# Fitting a nanobody to a STAS/SEC14 domain protein

A histidine at the end of a helix offers a binder three things at once: a ring to lean on, a side chain that can hydrogen-bond, and an accessible backbone. It belongs to our target, a STAS/SEC14 domain-containing protein from Cytophagales.

Target sequence: MRQTRSELLYRDTTIAIEFNPADEWIYVNWKGYQNRESVMDGCEKILELMIEHACFRILNDNTNVEGQWSAASRWLAEDWFPRMHEHGLQLFAWVYSSSVLSRLSTDKAVRLADYPDYIKSFDNIEHAKDWLRSRV

Starting nanobody: QLQLVESGGGLVQPGGSLRLSCEASGFTIPFHSMGWYRQAPGKQRELVAFIKTDGKTRYADSVKGRFTISRDNAKNTVYLQMNSLRPEDTAIYYCAAVMRSGGRLDLYWGKGTPVTVSS

This is the structural model for those sequences.
Amino acid sequence: MRQTRSELLYRDTTIAIEFNPADEWIYVNWKGYQNRESVMDGCEKILELMIEHACFRILNDNTNVEGQWSAASRWLAEDWFPRMHEHGLQLFAWVYSSSVLSRLSTDKAVRLADYPDYIKSFDNIEHAKDWLRSRV
Amino acid sequence: QLQLVESGGGLVQPGGSLRLSCEASGFTIPFHSMGWYRQAPGKQRELVAFIKTDGKTRYADSVKGRFTISRDNAKNTVYLQMNSLRPEDTAIYYCAAVMRSGGRLDLYWGKGTPVTVSS
């Protein structure tokens, strides 16, 4: 069995993005408080890295997200997800924050985007990983 | 100015082969990640094959082992070699280049070349 290590692709104070070579997905770890601007900036970086690394399966982890960022939910659904889809997004697994406000913002974005075959939300990161692995 | 021109499409029998070409003008291919996408009637456009600036490639599962993306820097051209073609490969095939537009990375698309695999 080959040893594979996650490769850090990008990091700042609000987000860290890694490539997982074993499962061939991009892991996105959002950190702490988010607002409309930080969500938009982080999402543009995700799109850039998806393209530059030719990896179109994404594990989006909101476990450590705090605060309310619902001001970005419509932008995600109406601008960002359509661009992700057009560029070849295959699967987007979204792990909820324990924060109620962050969870509501996620549900709004997912409902407005209406891509049930490509975007799915999960309460548990292991279920999100299982879903991504089942669709290889 | 900037232009991606696909060629090499056509009608082919199942099991046959085609080689698609995508010639770029107005930019130099080695400095851009490039991809082939396809769109069948009534379906969404999907990634088929992608080649990064460092030469690393990635393929859709449905075409692995049958299709090969490559580039010829001297001809400023990206190729898609399609072997063992199946009726479900029937689609319009598009070449695309990753480019920065308005401060964001985006895809610049060619016009497409149709491929028909008759049963």

That histidine is His87, and it shares the target's surface with nonpolar Ile51, Ala54 and Phe56 and several glutamates. Numbering runs sequentially along each chain, including the nanobody's CDR loops. Every structure and binding change here is a computational prediction, not an experimental observation. Each mutant is compared with the parent, the best design so far.

## R58L and V98L

What do leucines do at these CDR2 and CDR3 positions?

Result: The modelled interaction gets weaker. The parent's Arg58 forms a salt bridge with target Glu24 and hydrogen-bonds to the Ala54 backbone, while its Val98 touches target Ile51. The mutant cannot be placed reliably, so the cause is unclear.

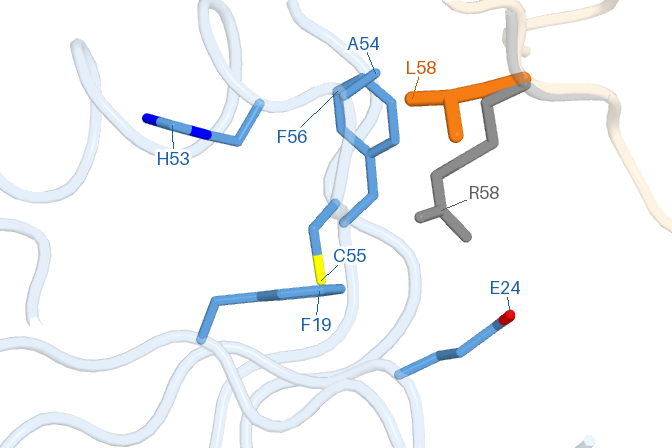
R58L overlaid on the parent's pose near target Glu24, Ala54 and Phe56, with the old side chain gray, the new one orange and target residues blue. Dashes in these pictures mark polar contacts in a single prediction; a bond that most other predictions lack is treated as absent in the text.

## T53I and M99F

Do greasier side chains in CDR2 and CDR3 matter?

Result: Predicted binding is about the same. Neither position holds a steady target contact before or after, though binder Arg58 trades its bridge to target Glu24 for contact with Phe19. The parent stays.

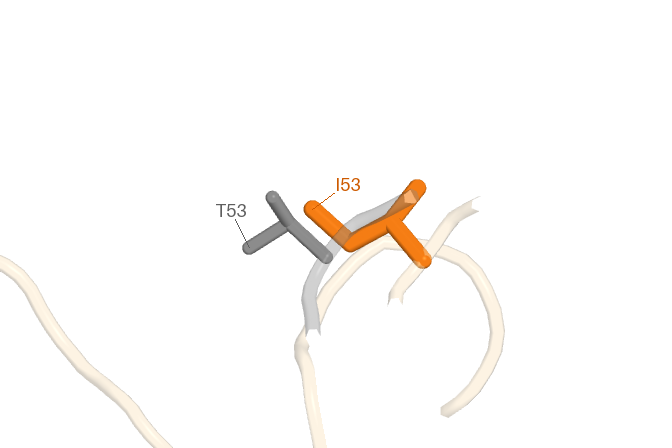
T53I, with no target residue close enough to draw.

## K52R

What if one positive residue replaces another in CDR2?

Result: The modelled interaction gets stronger, and K52R is kept. Lys52 lies against target Glu52, His53 and Ala54; arginine retains the Ala54 contact and hydrogen-bonds to the His53 backbone. The pose also shifts, pairing binder Arg45 and Lys56 with target Glu86 and Glu24, so the benefit may arise elsewhere.

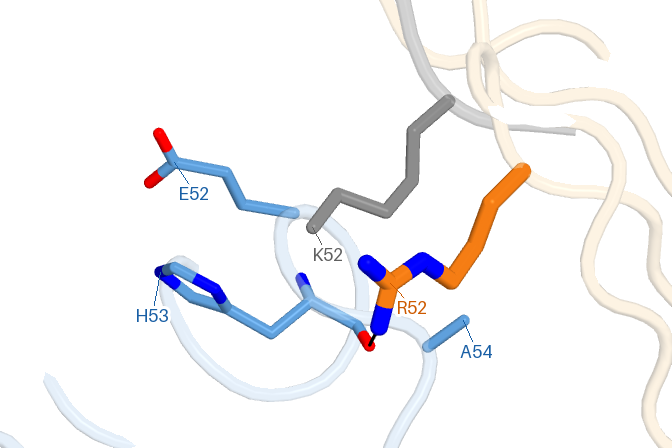
K52R beside target Glu52, His53 and Ala54.

## P30R and S33N

How does a pair of CDR1 substitutions fare?

Result: The pair is expected to help greatly, and both carry forward. Position 30 has no steady contact either way. Unlike serine, Asn33 hydrogen-bonds to the backbone of target Ile51 and Glu52, probably because its amide reaches farther. Binder Phe50 and Trp109 also settle against target Ile51 and Glu86, respectively.

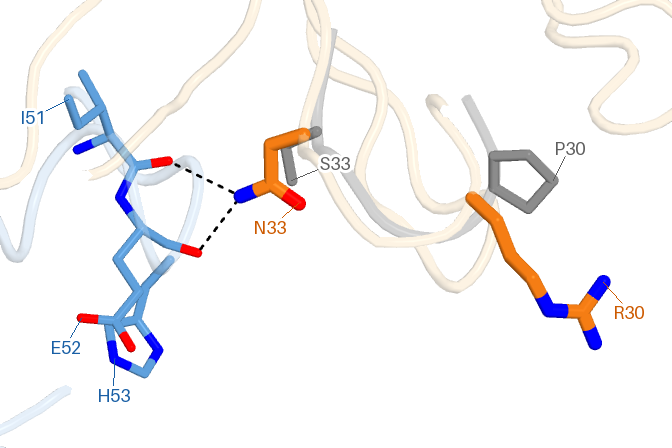
S33N and P30R, with target Ile51, Glu52 and His53.

## R52K

What does lysine do at position 52 with CDR1 changed?

Result: The modelled interaction holds steady. In this parent Arg52 simply rests on target Ala54, and lysine covers that contact along with His53. Arginine stays.

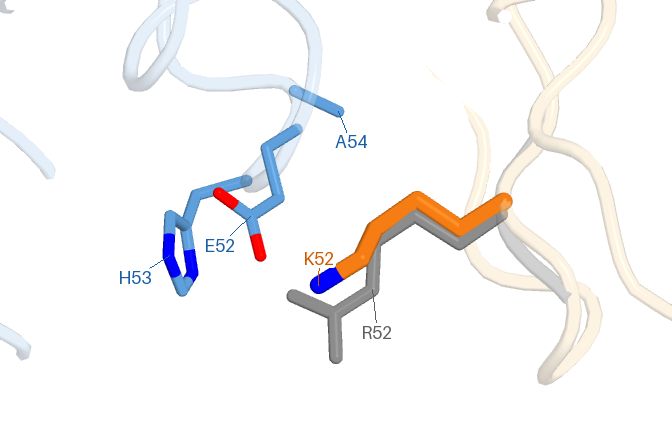
R52K beside target Glu52, His53 and Ala54.

## R52N

What about a shorter, neutral residue there?

Result: R52N is expected to hurt and is dropped. Asparagine only grazes target Ala54, suggesting that the length shared by arginine and lysine is useful.

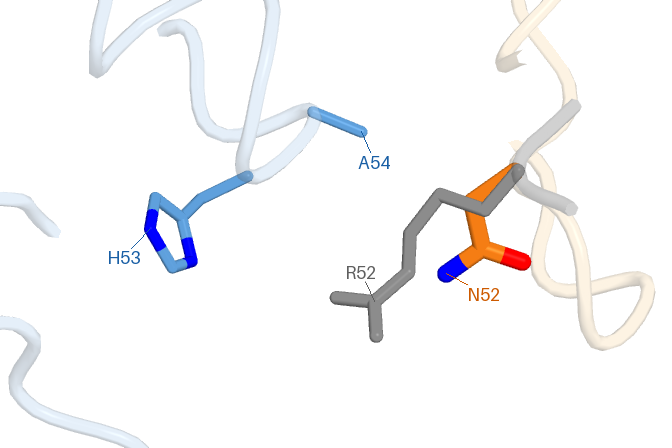
R52N beside target His53 and Ala54.

## K56L

What happens when this CDR2 lysine becomes leucine?

Result: The modelled interaction strengthens, making this mutant the parent. Lys56 only brushes target Glu24 at this stage, and leucine has no steady partner. The backbone of binder Tyr59 gains a hydrogen bond to target Gln90, so the effect may be indirect.

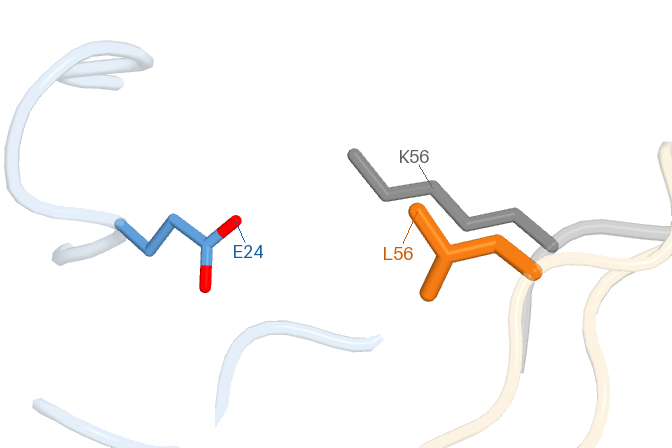
K56L near target Glu24.

## G103I

How does CDR3 respond to isoleucine in place of glycine?

Result: The modelled interaction gets much weaker, so glycine stays. Gly103 skims target Glu48, whereas isoleucine finds no lasting contact, and binder Phe50 loses target Ile51. The loop may need a shape that glycine's flexible backbone allows.

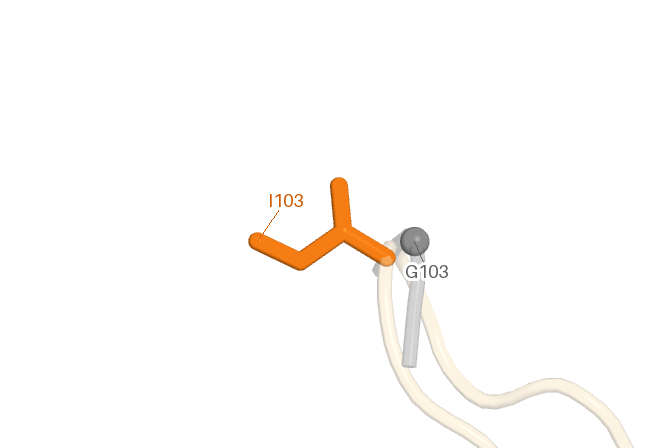
G103I, with no target residue near enough to show.

## F50N

What if a small amide replaces this CDR2 ring?

Result: F50N is expected to hurt badly and is set aside. Phe50 spans target Ile51, Ala54 and Phe56, while the mutant has no dependable pose. Asparagine is probably too small and polar to cover that nonpolar patch.

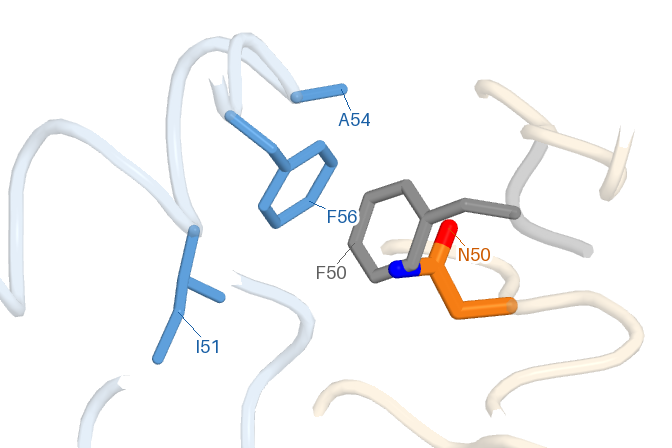
F50N with target Ile51, Ala54 and Phe56.

## R52K alongside Leu56

How does lysine compare now that the parent carries Leu56?

Result: Predicted binding is essentially unchanged, and the parent stands. Lysine lacks arginine's hydrogen bond to the target His53 backbone but touches His53 and Ala54, so that bond appears dispensable.

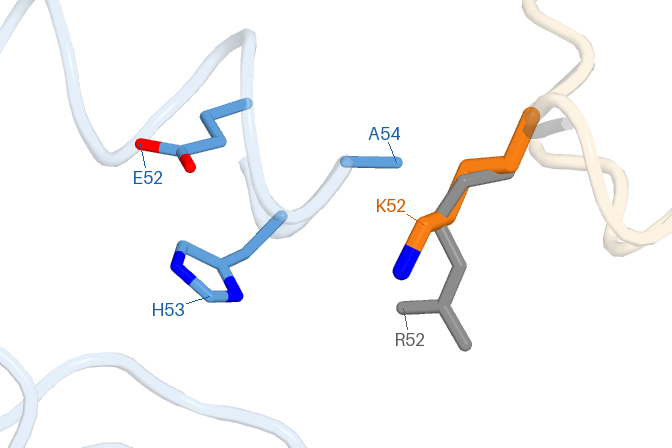
R52K near target Glu52, His53 and Ala54.

## R104Q and L107Y

What follows from removing a charge and adding a ring in CDR3?

Result: The modelled interaction weakens sharply, and neither is kept. Arg104 forms salt bridges with target Glu44 and Glu48; glutamine scarcely reaches Glu44. Tyr107 retains leucine's contacts with target Ile51 and His87 and adds a hydrogen bond to the His87 backbone. The lost charge is a plausible cause, but neither substitution is tested alone.

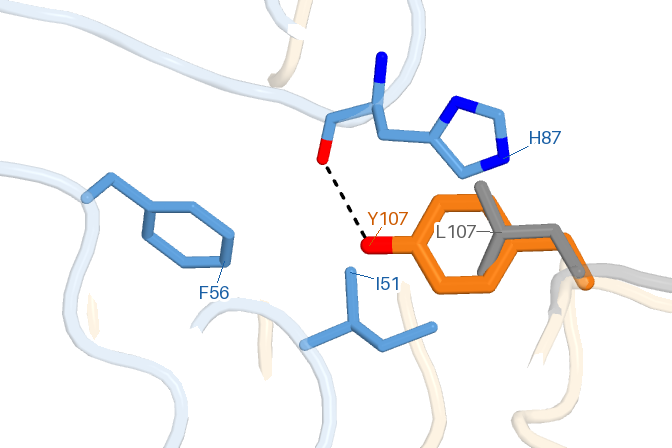
L107Y with target Ile51, Phe56 and His87.

## F50L and Y59I

What if two CDR2 aromatics become aliphatic?

Result: Together they are expected to hurt considerably, so both rings stay. Leu50 makes only glancing contact with target Ile51 and Phe56, and position 59 loses its bond to target Gln90. The pose shifts, and binder Asn33 and Tyr37 lose their hydrogen bonds too. Either substitution could be responsible.

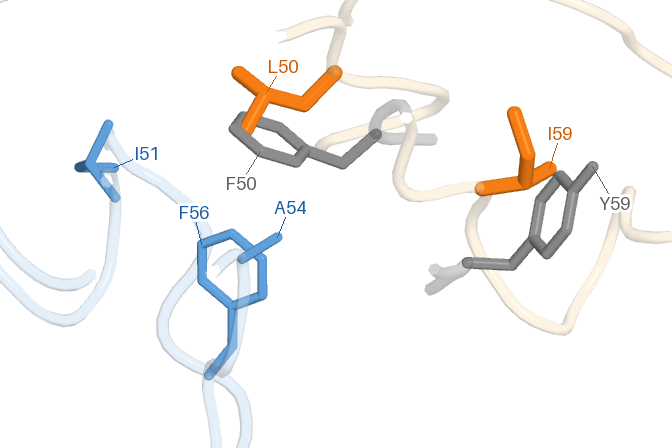
F50L and Y59I, with target Ile51, Ala54 and Phe56.

## R58V

How does valine compare with this CDR2 arginine?

Result: The modelled interaction is about as strong as before. Valine gives up the salt bridge to target Glu24 and the hydrogen bond to Ala54 but still touches Phe56. Those polar contacts may add little, perhaps because water competes for them. The parent keeps Arg58.

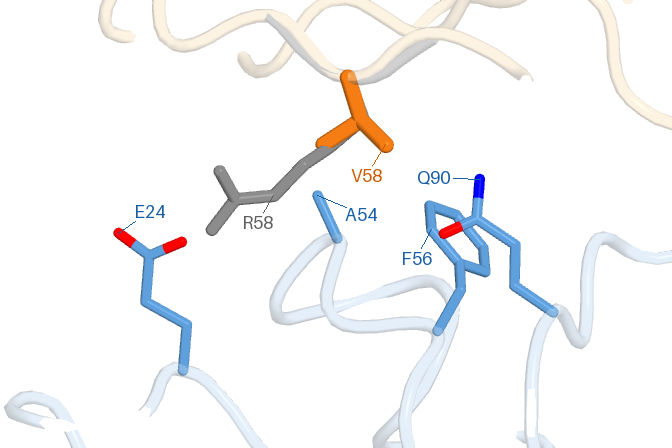
R58V with target Glu24, Ala54, Phe56 and Gln90.

## N33S

What happens if serine returns to CDR1 while Arg30 remains?

Result: The modelled interaction gets weaker, so Asn33 stays. Both hydrogen bonds to the backbone of target Ile51 and Glu52 vanish, as does binder Phe50's contact with Ile51. This isolates a contribution from Asn33, while Arg30's share remains unknown.

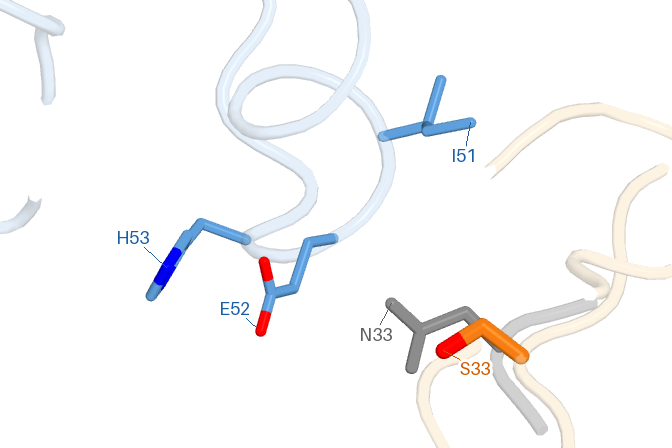
N33S beside target Ile51, Glu52 and His53.

## F50W and D106I

What do a larger CDR2 ring and a nonpolar CDR3 residue do together?

Result: The modelled interaction becomes far weaker, and the pair is dropped. In a shifted pose, Trp50 retains only Ala54 of phenylalanine's three target partners. Ile106 cannot make aspartate's hydrogen bond to target His87. Both losses could contribute.

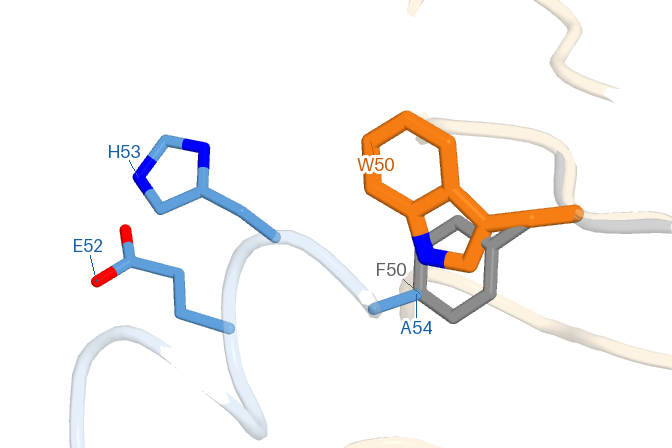
F50W, with the parent overlaid on the mutant's pose near target Glu52, His53 and Ala54.

## D106E

Does one extra carbon matter at this CDR3 position?

Result: D106E is expected to hurt, and aspartate stays. Glutamate loses the hydrogen bond to target His87 and merely brushes Ile51. With charge unchanged, geometry is the likely reason.

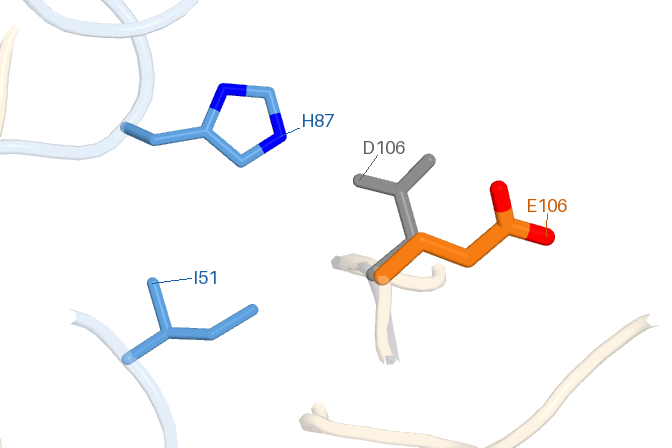
D106E with target Ile51 and His87.

## L105Y

How does tyrosine fare one position earlier in CDR3?

Result: The modelled interaction gets much weaker, so leucine remains. Both residues lie against target Glu48 and Glu52, leaving the drop unexplained locally. Farther away, binder Tyr59 loses its bond to target Gln90.

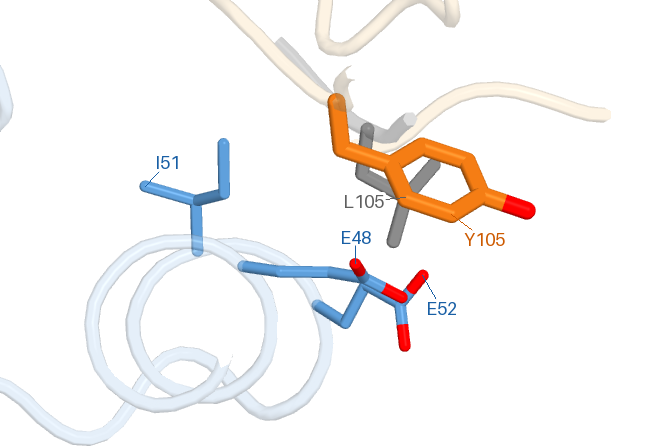
L105Y with target Glu48, Ile51 and Glu52.

## The best design: P30R, S33N, K52R and K56L

Final sequence: QLQLVESGGGLVQPGGSLRLSCEASGFTIRFHNMGWYRQAPGKQRELVAFIRTDGLTRYADSVKGRFTISRDNAKNTVYLQMNSLRPEDTAIYYCAAVMRSGGRLDLYWGKGTPVTVSS

This design ranks highest in the series. Its modelled interaction is far stronger than the starting nanobody's, and its interface is predicted with confidence.

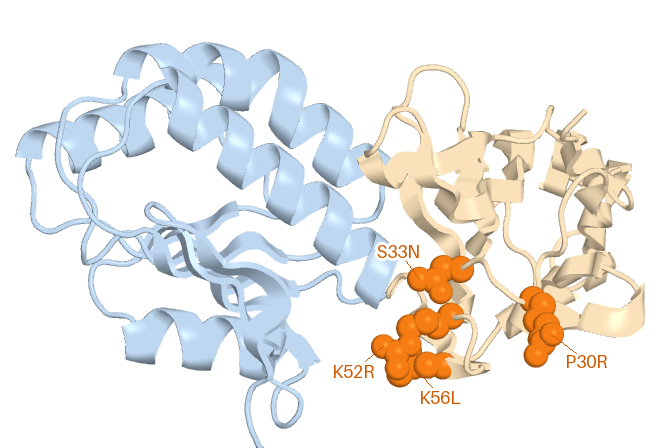
The final complex, with the target pale blue, the binder pale orange and side chains that differ from the start as orange spheres.

## What this target wants

The predictions favor a closely fitted nonpolar center. Binder Phe50 covers target Ile51, Ala54 and Phe56, supported by the binder's Leu47, Val98 and Leu107. Around it, they favor polar side chains of the proper reach: Asn33 for the backbone of target Ile51 and Glu52, Asp106 for target His87, and probably a positive Arg104 for target Glu44 and Glu48. The framework joins in, with Tyr37 on target His87, and Gln44, Arg45 and Trp109 around target Glu86.

Binder position 52 suits a long side chain, either arginine or lysine. Position 56 does better with leucine than lysine, and 58 tolerates valine. The predictions argue against asparagine at 50 or 52, serine at 33, glutamate at 106, and added bulk at Gly103 or Leu105. Leucine and tryptophan at 50 also look risky, though each is tested only alongside another substitution.